Mutating a minibinder against the UPF0235 protein VMP03_15980

The target was the bacterial UPF0235 protein VMP03_15980, or possibly one domain of it. Its site was a face of β-strands and adjoining loops, mixing hydrophobic and charged side chains.

Target sequence: MAGEGVWRVGGDLLLDVRLTPRADRDRIDGPSTLSDDATVLAVRVRAVPEDGKANAALTMLLAKALGLPKSRVTLETGATQRRKTLRIADADDAVEAAVRALLAR

Starting binder, a helical design of 88 residues: NEREREEEEQEEMQNIPGFYQRLMQMYQEYQRRRGQGGQQQQRQLRELRDYLRFLLFRVRRMFRFFPHLRLRYRRLYMTLLRIERELQ

Computed backbone of the complex, before any changes:
């Protein structure tokens, strides 16, 4: 079903996240449902939101969790918002399964 | 609560321009290569189709909160139809 928080575009994936900065740890919390019924991946990072620091921590945390080089996870939208969309480049079926597993926790 | 809902709606609305800018970049790149043909052009068309479907889905969800988006949705939908014809 469309709207599960991940969307394929060509060889890439778009992944919806909700980022909480200034947390006590870096952690991928799992799925969350927003007020428009959209599913997002809730993620916490210690980094402060200023100067792109939380965004950088987010992309590194996701790349590490997926076993990807950090260059393959980038911010598609939401640089200044808690709700963001990440692009995961060249995501084969194994990577897609890993992303969907994070959304299924 | 209603304050959190309003903030989430505004956050999504503020993200829409970024999606549009990305789409425009993809479309400009497709246009630059148009007429060169081949597998690369077909891949770019398929990526445009996928992104347009994604963006249409995101914009449609916002109609309840921002009805003016219906005109933008219609324009995106017409663009999708043109891209799909090109792929046939």
């Amino acid at each position: 079903m469309a709207g599960e928080g991940v969307w394929r575009v060509g060889g890439d994936l778009l992944l919806d996240v909700r980022l909480t900065p200034r947390a006590d740890r870096d952690r991928i919390d799992g799925p969350s449902t927003l007020s428009d019924d959209a599913t997002v991946l809730a993620v916490r990072v210690r980094a402060v939101p200023e100067d792109g620091k939380a965004n950088a921590a987010l992309t590194m945390l996701l790349a590490k969790a997926l076993g990807l080089p950090k260059s393959r996870v980038t911010l598609e939208t939401g640089a200044t918002q808690r709700r963001k969309t990440l692009r995961i480049a060249d995501a084969d079926d194994a990577v897609e399964a890993a992303v969907r597993a994070l959304l299924a926790r | 609560n209603e304050r959190e809902r309003e903030e989430e709606e505004q956050e999504e609305m503020q993200n829409i321009p970024g999606f549009y800018q990305r789409l425009m970049q993809m479309y400009q790149e497709y246009q630059r290569r148009r007429g060169q043909g081949g597998q690369q052009q077909q891949r770019q068309l398929r990526e445009l189709r996928d992104y347009l479907r994604f963006l249409l889905f995101r914009v449609r969800r916002m109609f309840r909160f921002f009805p003016h988006l219906r005109l933008r949705y219609r324009r995106l939908y017409m663009t999708l139809l043109r891209i799909e014809r090109e792929l046939q």

Each candidate was made from the running best and compared with it. All structures and outcomes here were predicted by computer, and none was measured.

1. E11Y and Q14E, in the binder's first helix, ranked far lower. E11 had formed a salt bridge with target R82, whereas tyrosine lay against target Q81, R83 and K84 and hydrogen-bonded to T85. E14 gained a hydrogen bond to target Q81, but the helix lost its contacts with target S35. The bulky ring may have unsettled it, though neither mutation was tested alone.

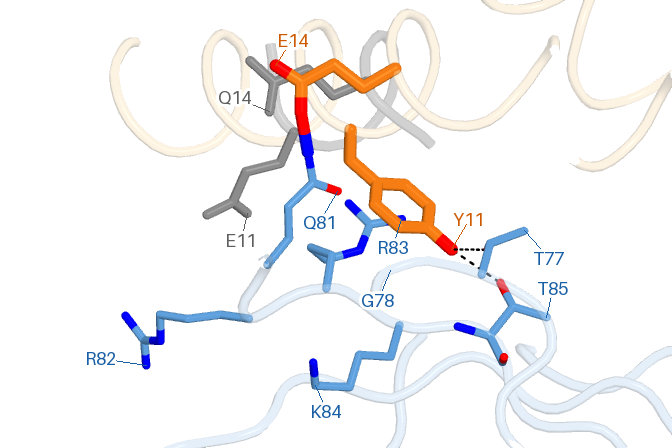
E11Y and Q14E near target Q81, R82, R83 and T85, with old side chains gray, new ones orange and target residues blue. Here and below, any dashes link polar atoms that lie close in one sampled model; the description keeps to bonds found in a majority of the models.

2. With F19Q and D50N, the prediction deteriorated sharply. F19 had rested on target T77 and T85, while D50, in the second helix, touched target V9 and hydrogen-bonded to the G10 backbone. The candidate could not be placed reliably, so its contacts offered no explanation.

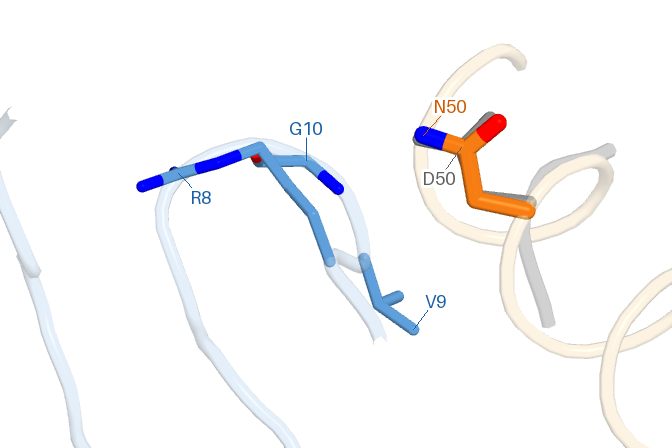
D50N, laid onto the earlier pose, near target R8, V9 and G10.

3. E8D and F57Y came out ahead in the prediction and became the running best. The shorter D8 gave up target R18 and L34, kept its hydrogen bonds to S35 and added one from its backbone to target R83. Y57 stayed against target W7 but left A2 and G3. The first helix may have seated better, although the credit could not be divided.

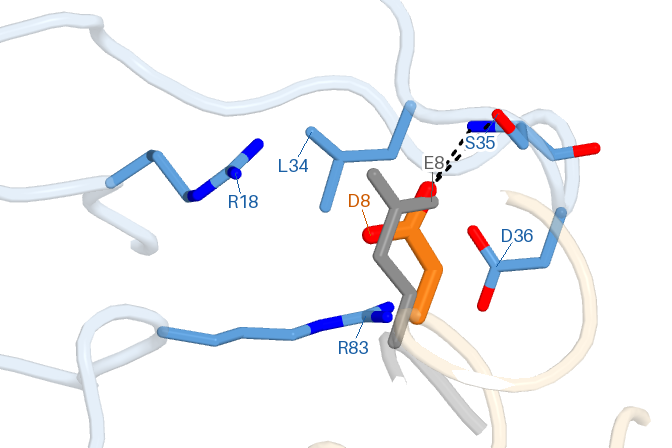
E8D among target R18, L34, S35, D36 and R83.

4. E84L, in the third helix, improved the modelled interface and was carried forward. Neither side chain made lasting contact with the target, so the effect was presumably indirect, perhaps through leucine stabilizing the helical bundle. Elsewhere, binder E7 regained a salt bridge with target R82.

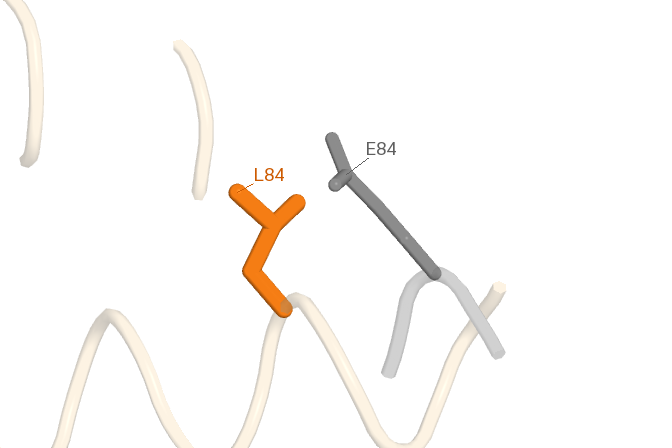
E84L, with the old binder laid onto the new pose and no target residue close enough to draw.

5. E47P and D50E left the ranking about level and were not kept. Proline settled against target G10, which E47 had only grazed. E50 preserved the contacts with target V9 and G10 and added a backbone hydrogen bond to W7, suggesting room for a longer acid.

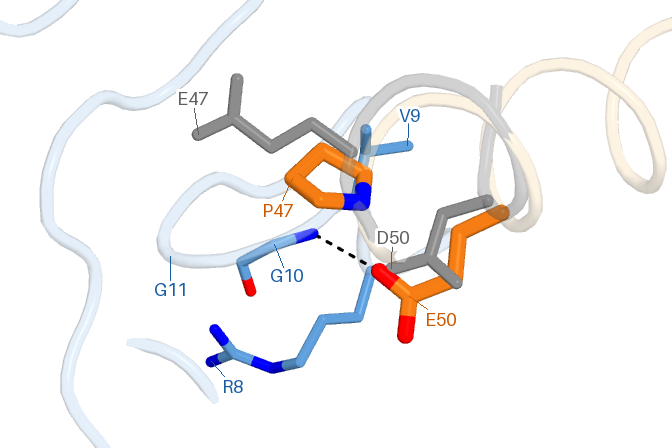
D50E and E47P beside target R8, V9 and G10.

6. R33N made no real difference to the prediction and was set aside. Neither residue engaged the target consistently from this part of the first helix.

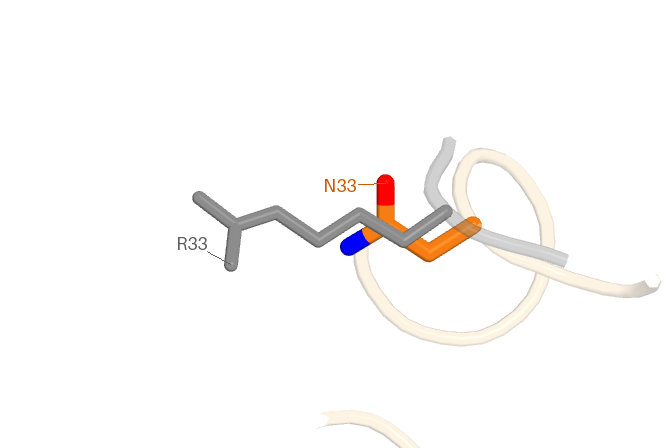
R33N, with no target residue near enough to show.

7. N15M ranked about the same and was not retained. Asparagine had hydrogen-bonded to the backbone of target G78 and R83, while methionine lay across target T77, R83, K84 and T85. Nonpolar contact apparently compensated for the lost bonds.

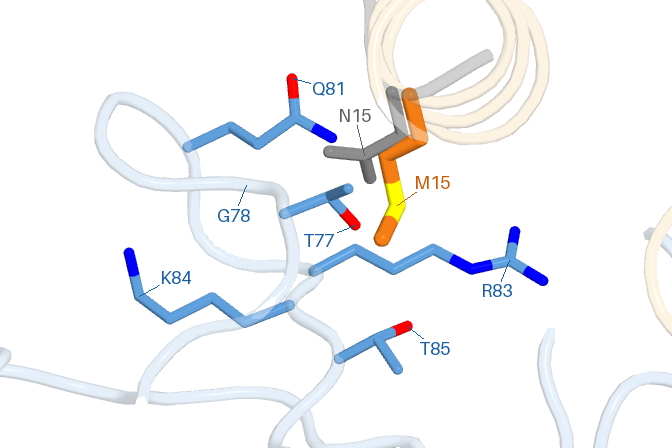
N15M among target T77, G78, R83, K84 and T85.

8. Predicted binding held steady with R5H, which was not adopted. Arginine had leaned on target S35 and histidine only brushed it, so this contact seemed to matter little.

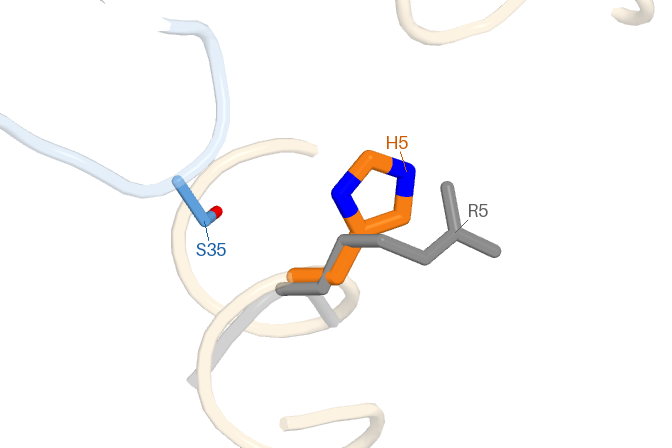
R5H next to target S35.

9. N15Q with F65R came out far behind in the prediction. Q15 hydrogen-bonded to target T77 and T85 instead of the G78 and R83 backbone. F65, in the second helix, had covered target D36 and D37, but arginine scarcely reached them despite its complementary charge. Since position 15 had tolerated methionine, losing the ring was a plausible, unproven cause.

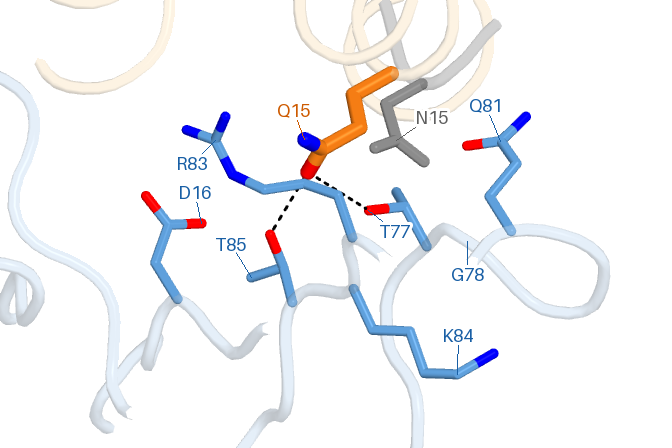
N15Q near target T77, G78, R83 and T85.

10. F54Y and F65R were predicted to weaken binding greatly. Y54 kept the hydrophobic contacts with target W7 and L14 and added hydrogen bonds to D16 and T85. R65 hydrogen-bonded to target S35 and touched D36, but lost D37. A second setback involving R65 cast suspicion on it, though burying the new hydroxyl could also have been costly.

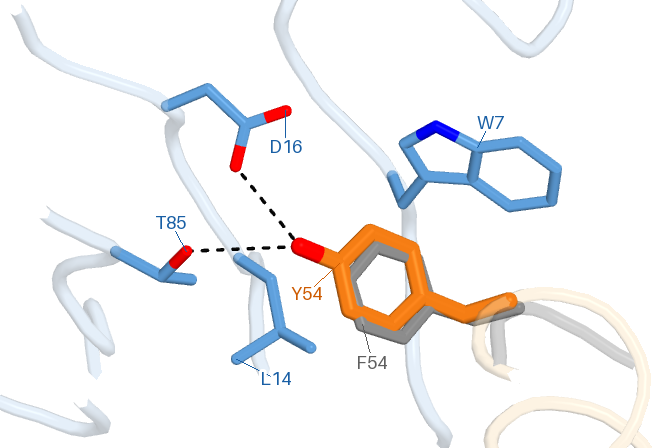
F54Y among target W7, L14, D16 and T85.

11. The modelled interface deteriorated badly with E11L and R22D. Leucine still touched target Q81 and R83 but lost the salt bridge and hydrogen bond to R82. In the same helix, D22 put a negative charge beside target E76, which arginine had merely skimmed. Both changes looked electrostatically unfavorable.

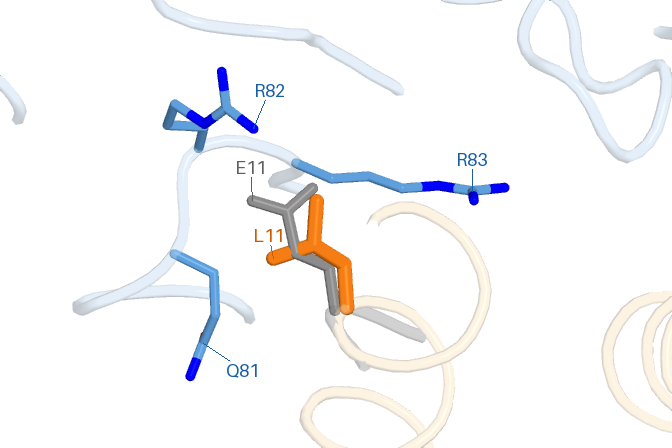
E11L beside target Q81, R82 and R83.

12. F19W and D50E ranked much lower. Tryptophan touched and hydrogen-bonded to target T77 but lost phenylalanine's contact with T85. E50 made the same contacts as in candidate 5, where it had been tolerated, which pointed to the larger ring as the likelier problem.

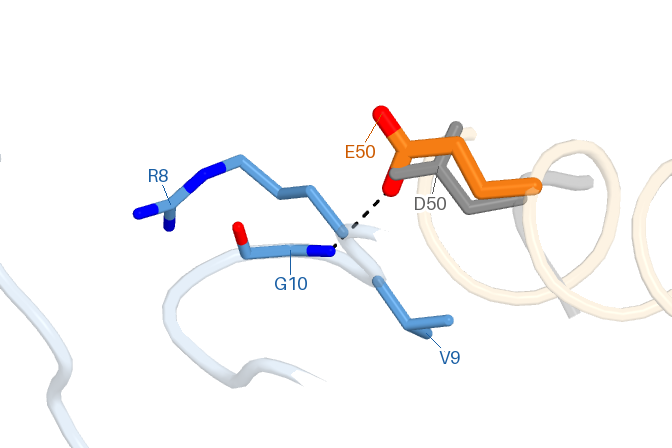
D50E near target R8, V9 and G10.

13. E47H with Y51V fell far behind in the prediction. H47 gained contact with target V9 and D12, including a hydrogen bond to the V9 backbone. Y51 had spanned target V9, L14 and E76, hydrogen-bonding to the last, but valine reached only V9. The small side chain probably left that patch poorly covered.

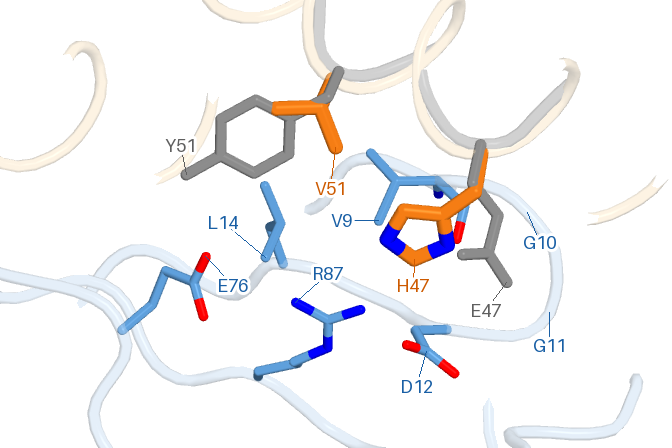
E47H and Y51V facing target V9, D12, L14 and E76.

14. R22Q left the modelled interface essentially unchanged and was not kept. Glutamine made only glancing contact with target E76 and R87, so the positive charge had apparently contributed little.

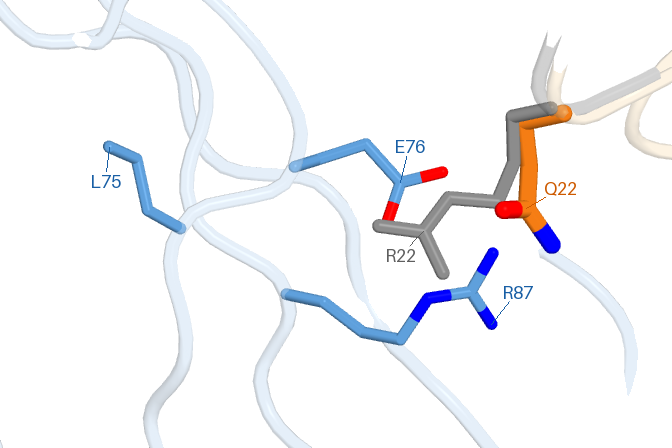
R22Q near target E76 and R87.

15. P17N and R22N were predicted to strengthen binding, and this candidate became the running best. N22 hydrogen-bonded to both the side chain and backbone of target E76, which arginine had hardly reached. Position 17 stayed clear of the target, but removing proline may have regularized the first helix, so either mutation could have helped. The gain came even though binder E11 lost its salt bridge with target R82.

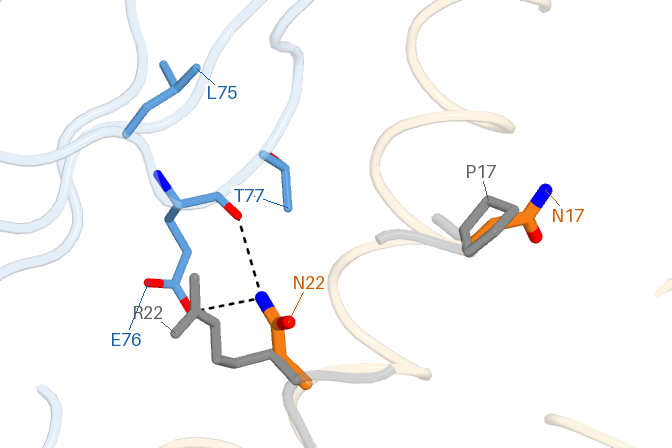
R22N and P17N, shown with target L75, E76 and T77.

16. F65L ranked lower. Leucine kept contact with target D36 but lost D37, and binder D8 lost hydrogen bonds to target S35 and R83. This isolated change suggested that the broad ring helped steady the binder against this loop.

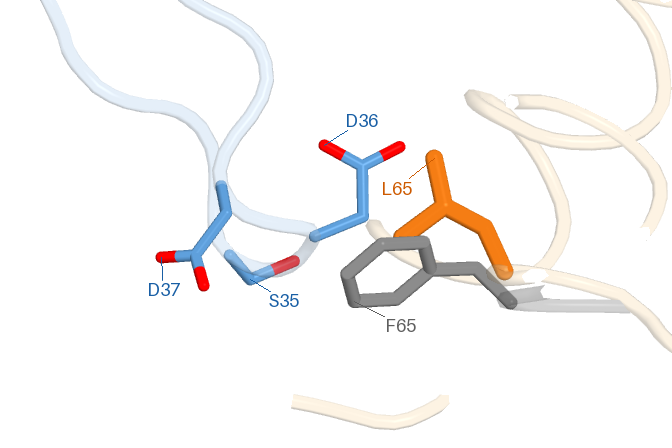
F65L against target S35, D36 and D37.

17. With E12Q and N22Y, predicted binding weakened considerably. Q12 replaced a repulsion from target D36 with a hydrogen bond, but sacrificed the salt bridge to target R83. Y22 lay against target E76 and R87 without asparagine's hydrogen bonds. Either loss could have been responsible.

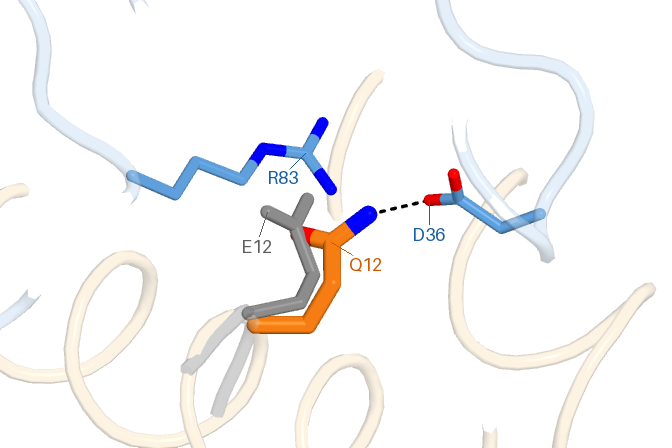
E12Q between target D36 and R83.

18. E4D and Y51F came out about even in the prediction and were not retained. Binder position 4 remained at the fringe of target S35. F51 lost target E76 but still covered V9 and L14, suggesting, alongside the valine result, that the ring mattered more than the hydroxyl.

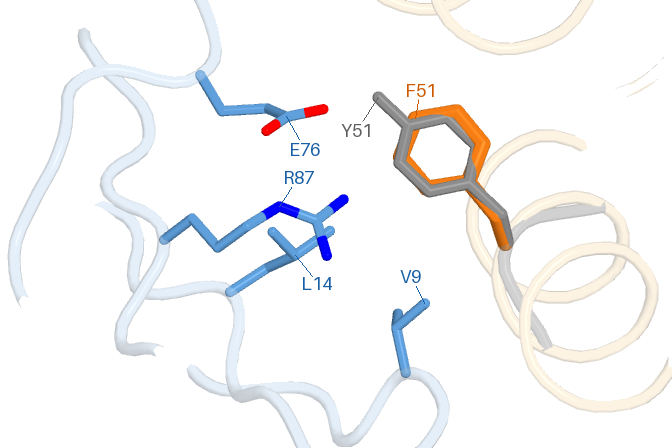
Y51F near target V9, L14 and E76.

19. E47D also ranked about level and was left out. The shorter acid only grazed target V9 and G10, giving up both a salt bridge with target R87 and a repulsion from D12. Those effects may have cancelled.

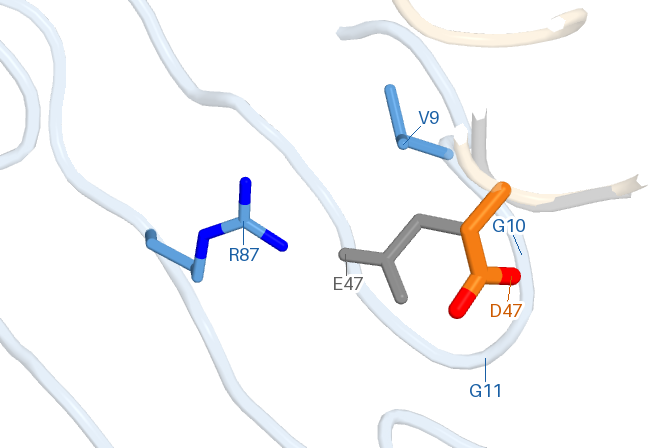
E47D near target V9, G10 and R87.

The best design overall was candidate 15, which carried E8D, P17N, R22N, F57Y and E84L. It ranked far above the start, and its interface was predicted with confidence.

Final sequence: NEREREEDEQEEMQNINGFYQNLMQMYQEYQRRRGQGGQQQQRQLRELRDYLRFLLYRVRRMFRFFPHLRLRYRRLYMTLLRILRELQ

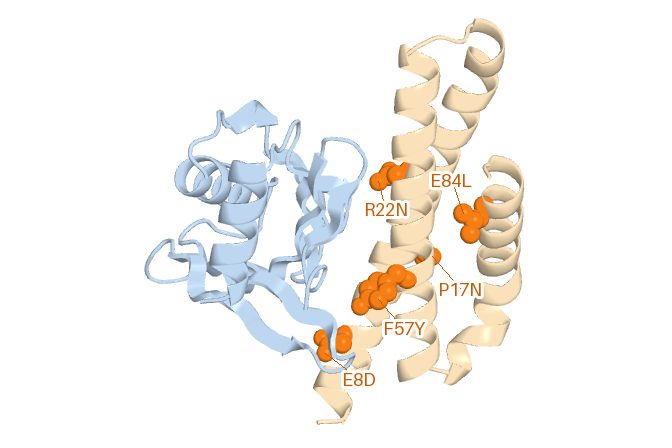
The whole final complex, with the target pale blue, the binder pale orange and the mutated side chains as orange spheres.

The predictions favored aromatic coverage of this target: binder F19 over target T77 and T85, a ring at binder 51 over target V9 and L14, binder F54 and Y57 against target W7, and binder F65 over target D36 and D37. Around these, they favored polar side chains: binder D8 at target S35, E11 and E12 by target R82 and R83, N22 at target E76, and an acid at binder 50 by target G10. Binder position 15 accepted asparagine or methionine, while 5, 33 and 47 tolerated substitution. Away from the interface, leucine was preferred at binder 84, and removing proline 17 may have helped.

The predictions argued against leucine at binder 65 and, less certainly because they came in pairs, against arginine at 65, resizing F19, shrinking Y51, hydrophobic residues at 11 and an acid facing target E76. Extra hydrogen bonds alone did not ensure stronger predicted binding.